User: How does this nanobody sit on its target, a bacterial DUF3303 domain-containing protein?

Target: MKFMINWTVHEDKRHEVLQTFGSMTPEDDAAQRGPSMTQIGRWHEPVSGTGVAIVEADSMDTVTAFLLNWNHVCDIEVTPVLDDAETRAVVQSLS

Starting nanobody: EVQLVESGGGLVQAGGSLRLSCVASGIDSELLNMAWYRQPPGNERDWVATILAGSLRYADSVKGRFTVSRDNAKNTLYLQMNSLEPEDTATYYCWDKARKIWGQGTLVTVSS

Reply: All structures and binding effects here are computed, not measured. With each chain numbered sequentially, binding loop CDR1 lies along the target's helical residues from Lys13 to Ser23. CDR2 meets target Met24, Asp28, Gln32, Asn69 and Trp70, while CDR3 reaches target Glu16, Gln19, Ser23 and Asp28. This design is our first reference, and all replacements are in the nanobody.

User: Leu52 rests against target Met24 and Gln32, and Lys97 forms a salt bridge with target Asp28. Say whether Leu52 to Arg with Lys97 to Asn raises predicted binding.

Reply: It doesn't; it lowers it sharply. No reliable pose emerges. Burying a charge or losing the bridge could be responsible.

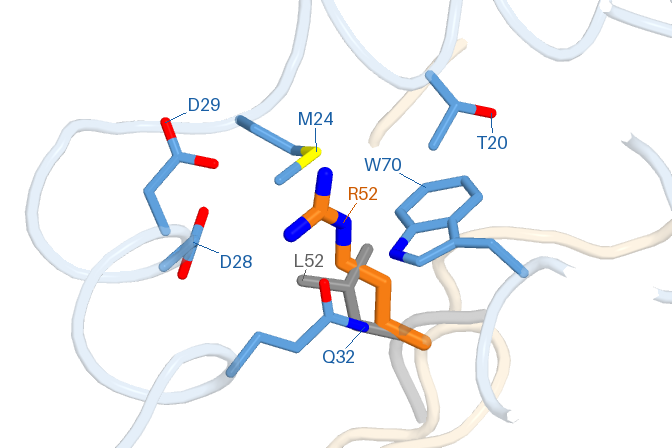
Leu52 to Arg, overlaid on the earlier pose near target Met24 and Gln32, with the old side chain gray, the new orange and target residues blue. Here and below, any dashes link polar atoms that lie close in one sampled model; the text counts only contacts that most of the models share.

User: Leu31's backbone hydrogen-bonds to target Glu16, and Lys97 touches target Ser23 and Asp28. Is predicted binding preserved, improved, or reduced following Leu31 to Thr and Lys97 to Arg?

Reply: Preserved, so the reference stays. Thr31 only grazes Glu16, but nanobody Leu32 gains a backbone bond there and Arg97 keeps the salt bridge, which may even things out.

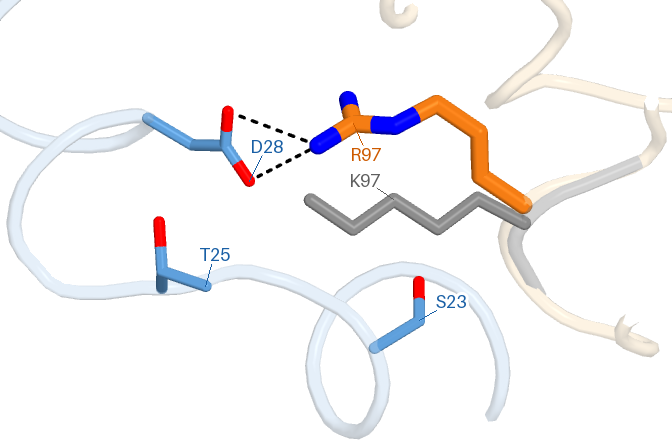
Lys97 to Arg near target Ser23 and Asp28.

User: Ser29 hydrogen-bonds to target Glu16. Does Ser29 to Tyr sacrifice binding strength?

Reply: Yes, predicted strength falls. Tyrosine hardly contacts Glu16, probably because its hydroxyl sits too far out to replace serine's.

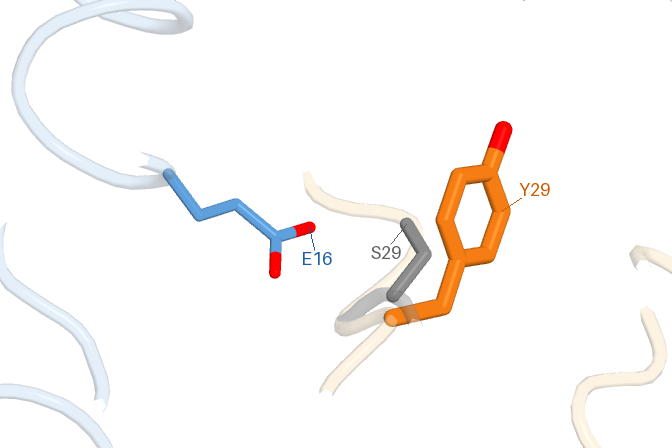
Ser29 to Tyr near target Glu16.

User: Ala53 nestles against target Asn69 and Trp70. Say whether Ala53 to Leu raises predicted binding.

Reply: It doesn't; it lowers it. Leucine still meets Trp70, but nanobody Gly54 and Ser55 lose their backbone bonds to Asn69, suggesting the bulk displaces the loop.

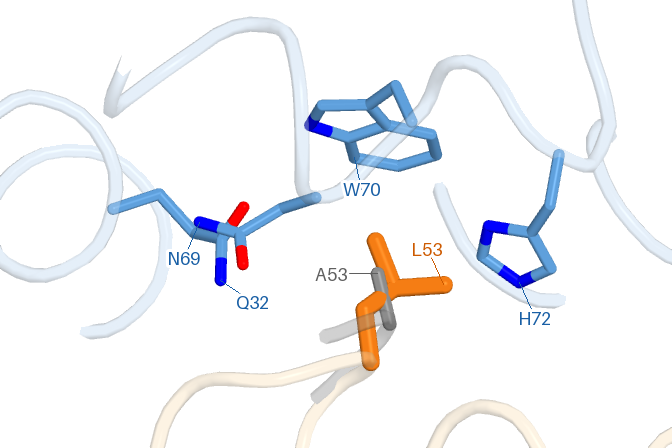
Ala53 to Leu near target Asn69 and Trp70.

User: Asn33 hydrogen-bonds to target Ser23, and Ser55 to target Gln32 and Asn69. How does binding fare following Asn33 to Phe and Ser55 to Tyr?

Reply: It is predicted to improve, and this becomes the reference. Phe33 lies against target Thr20, Ser23, Met24 and Asp28, Tyr55 covers target Ala31 and Gln32, and Leu52 now reaches target Trp70. The rings probably bury more surface, though neither can be credited alone.

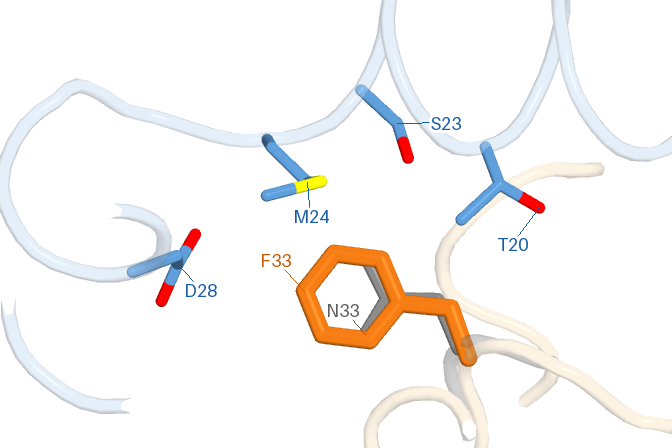
Asn33 to Phe near target Thr20, Ser23, Met24 and Asp28.

User: Leu32 contacts target Glu16, Val17 and Thr20, and Leu52 target Met24, Asp28, Gln32 and Trp70. Does Leu32 to Thr with Leu52 to Ile sacrifice strength?

Reply: Yes, predicted strength drops steeply, with no dependable pose. Both new side chains branch near the backbone and may fit poorly where leucine sits.

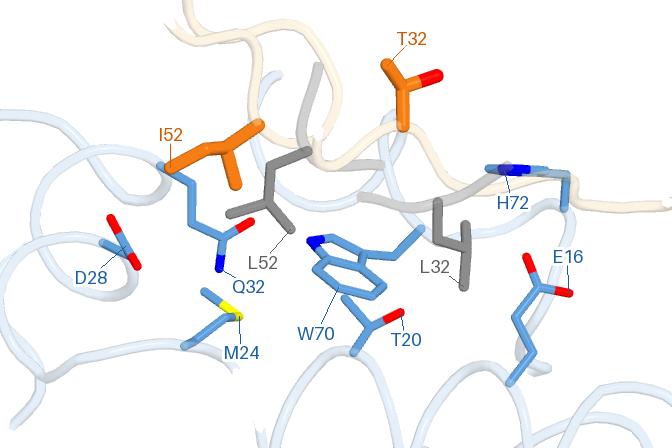
Leu52 to Ile and Leu32 to Thr near target Thr20, Met24 and Trp70.

User: Ala98 touches target Gln19. Say whether Ala98 to Val raises predicted binding.

Reply: It does, and Val98 joins the reference. It reaches target Thr20 as well as Gln19, so its extra methyl groups plausibly fill space beside the helix.

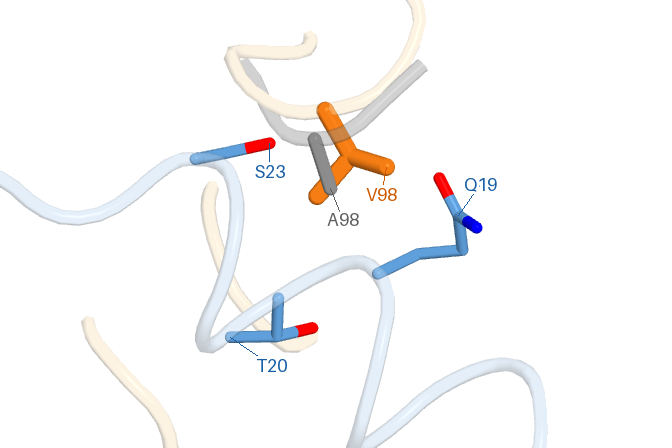
Ala98 to Val near target Gln19 and Thr20.

User: Ser29 bonds to target Glu16, and Val98 meets target Gln19 and Thr20. Is predicted binding preserved, improved, or reduced following Ser29 to Phe and Val98 to Arg?

Reply: Greatly reduced. Phe29 finds no lasting contact, and Arg98 lies against Glu16 and Gln19. Nanobody Glu30 and Leu31 lose their backbone bonds to Glu16, suggesting CDR1 slips.

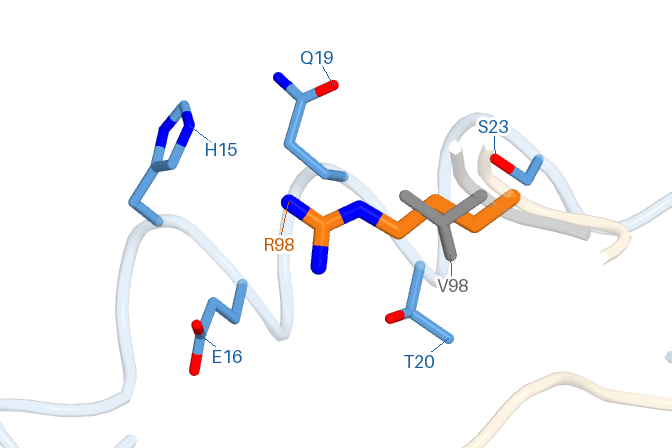
Val98 to Arg near target Glu16 and Gln19.

User: Phe33 covers the patch around target Met24, and Gly54 bonds backbone to backbone with target Asn69. Does Phe33 to Gln with Gly54 to Leu sacrifice strength?

Reply: Yes, the predicted loss is large. Gln33 hydrogen-bonds to target Ser23 and Asp28, and Leu54 touches target Asn69 and His72. These apparently cannot replace the ring's packing and the backbone bond.

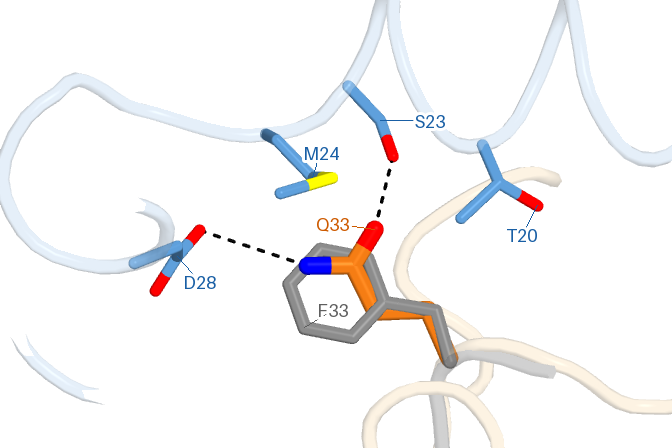
Phe33 to Gln near target Ser23 and Asp28.

User: Glu30 forms a salt bridge with target Lys13 but sits near the like-charged target Glu16, while Ala53 touches target Trp70. Say whether Glu30 to Gln with Ala53 to Val raises predicted binding.

Reply: It doesn't; it lowers it. Both keep those neighbors, but the bridge disappears and nanobody Leu52 leaves Trp70. Either loss might outweigh any relief from repulsion.

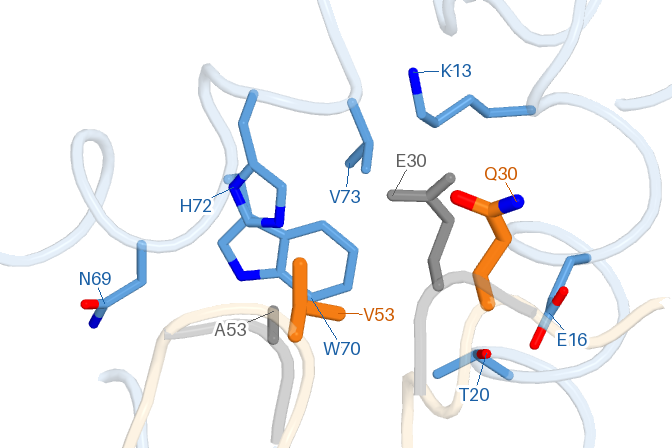
Glu30 to Gln and Ala53 to Val near target Lys13, Glu16 and Trp70.

User: Gly54 has its backbone bond to target Asn69. What happens to binding following Gly54 to Tyr?

Reply: It is predicted to fall sharply. The ring rests on target Asn69 and His72, but the bond is gone. The loop may need glycine's small size or flexibility.

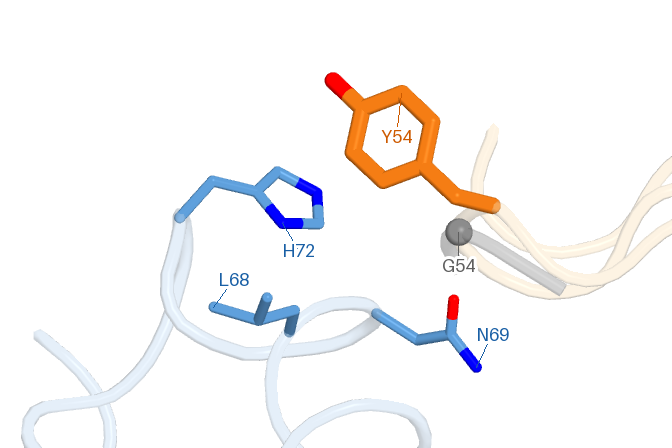
Gly54 to Tyr near target Asn69 and His72.

User: Leu32 sits against target Glu16, Val17 and Thr20, while Arg57 now just brushes target Ala31. Does Leu32 to Ser with Arg57 to Tyr sacrifice strength?

Reply: Yes, modelled binding is far weaker. Tyr57 settles on target Ala31 and Gln32, but Ser32 makes no stable contact. Nanobody Leu31 takes over the vacated patch, suggesting CDR1 rearranges.

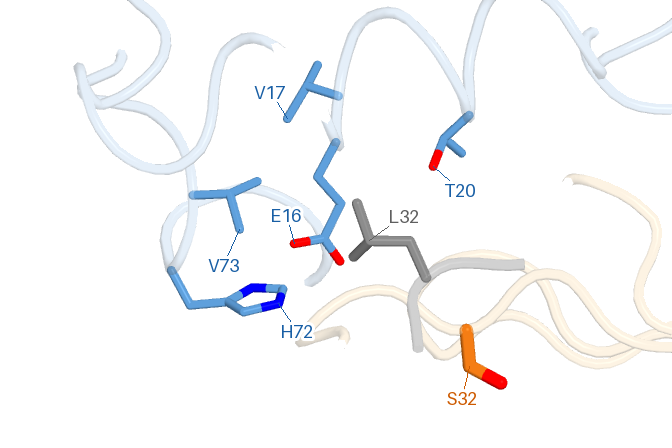
Leu32 to Ser near target Glu16, Val17 and Thr20.

User: Say whether Gly54 to Gln, at the backbone link to target Asn69, raises predicted binding.

Reply: It doesn't; it lowers it. Glutamine keeps the link, adds packing and hydrogen-bonds to target His72, so the contacts don't explain the decline.

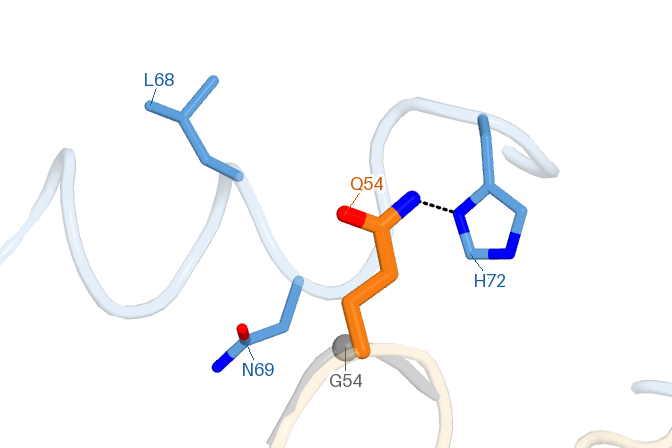
Gly54 to Gln near target Asn69 and His72.

User: Glu30 pairs with target Lys13, and Gly54 with target Asn69. Is predicted binding preserved, improved, or reduced following Glu30 to Arg and Gly54 to Ser?

Reply: Reduced. Ser54 retains the backbone bond, while Arg30 puts positive charge beside Lys13. Repulsion is a likely cost, though serine may contribute.

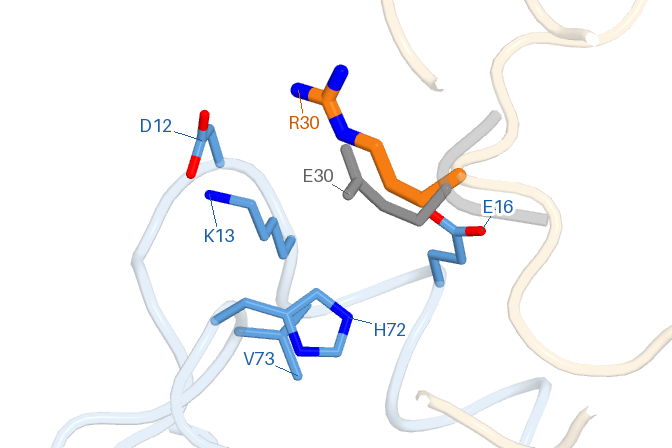
Glu30 to Arg near target Lys13 and Glu16.

User: Does Gly54 to Thr, at that same backbone bond to target Asn69, sacrifice strength?

Reply: Yes, predicted strength declines. Threonine hydrogen-bonds to Asn69, but no longer backbone to backbone. Glycine may permit a loop shape that other residues strain.

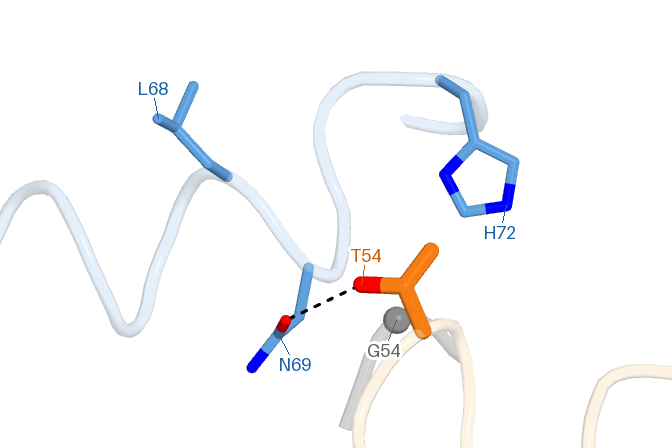
Gly54 to Thr near target Asn69 and His72.

User: Leu32 covers target Glu16, Val17 and Thr20. Say whether Leu32 to Thr alone raises predicted binding.

Reply: It doesn't; it lowers it greatly. Thr32 has no persistent contact, and CDR2 also loses contacts with target Asn69 and Trp70. A short polar side chain seems unable to anchor the nanobody on this helix.

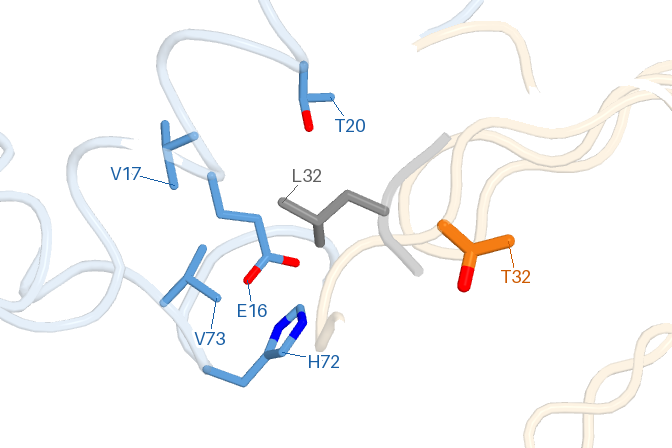
Leu32 to Thr near target Glu16, Val17 and Thr20.

User: Leu52 lies among target Met24, Gln32 and Trp70. Is predicted binding preserved, improved, or reduced following Leu52 to His?

Reply: Greatly reduced, leaving no trustworthy pose to inspect. This largely nonpolar site probably favors both leucine's shape and its hydrophobicity.

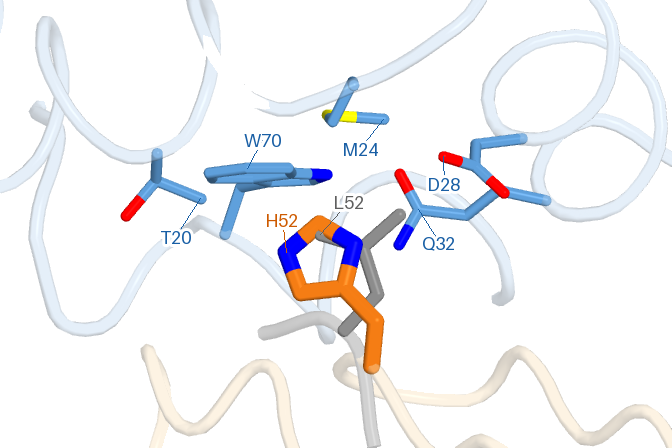
Leu52 to His near target Met24, Gln32 and Trp70.

User: Lys97 only skims target Ser23 in the reference. Does Lys97 to Pro sacrifice strength?

Reply: Yes, computed binding weakens. Proline skims Ser23 too, but CDR1 loses contacts with target Lys13 and Glu16. Proline's rigid backbone may disturb the neighboring loop.

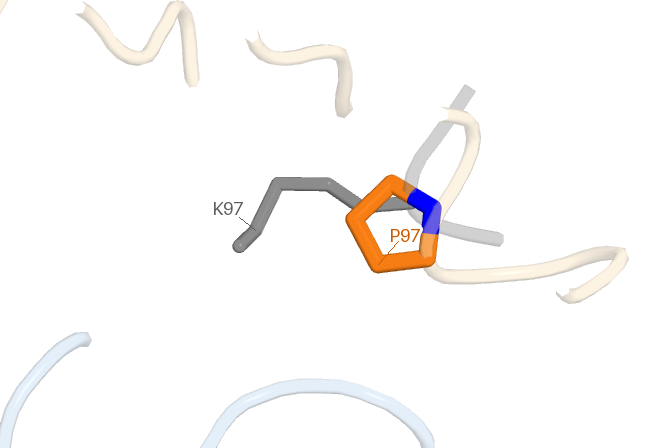
Lys97 to Pro, with no target residue close enough to draw.

User: Ala53 rests on target Trp70. Say whether Ala53 to Val alone raises predicted binding.

Reply: It doesn't; it lowers it. Valine still touches Trp70, but nanobody Leu52 no longer does, and Glu30 loses its bridge to target Lys13. As with leucine here, extra bulk seems to unseat other contacts.

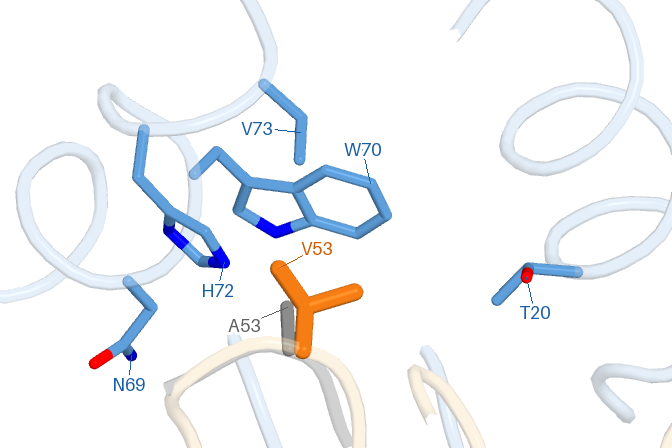
Ala53 to Val near target Asn69 and Trp70.

User: Which design is best overall, and what does this target want?

Reply: The best carries Asn33 to Phe, Ser55 to Tyr and Ala98 to Val. It is predicted to bind far better than the start, with a confidently modelled interface.

Final nanobody: EVQLVESGGGLVQAGGSLRLSCVASGIDSELLFMAWYRQPPGNERDWVATILAGYLRYADSVKGRFTVSRDNAKNTLYLQMNSLEPEDTATYYCWDKVRKIWGQGTLVTVSS

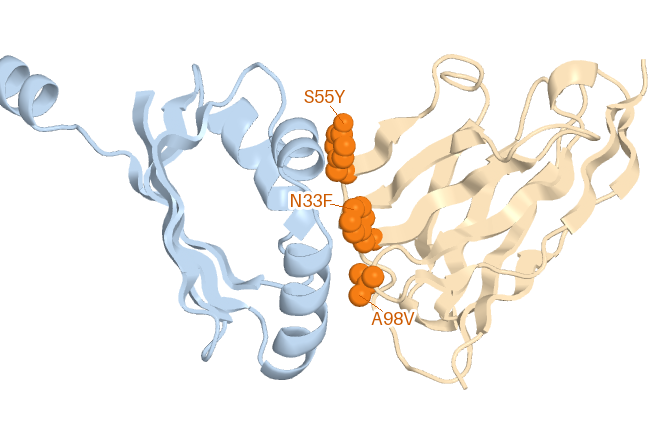
The final complex, with the target pale blue, the nanobody pale orange and the changed side chains as orange spheres.

The predictions favor a hydrophobic core, with Leu32 against target Val17 and Thr20, and Leu52 against target Met24 and Trp70. Around it they favor the aromatic pair Phe33 and Tyr55, and compact, nonpolar Val98 beside target Gln19 and Thr20. At the polar edge, they favor acidic Glu30 facing target Lys13, while Ser29, Arg99 and the CDR1 backbone hold target Glu16.

They argue against polar replacements for either core leucine, anything larger at Ala53 or Gly54, a ring at nanobody position 29, and proline at 97. Added bulk seems to help only where it leaves the loops seated.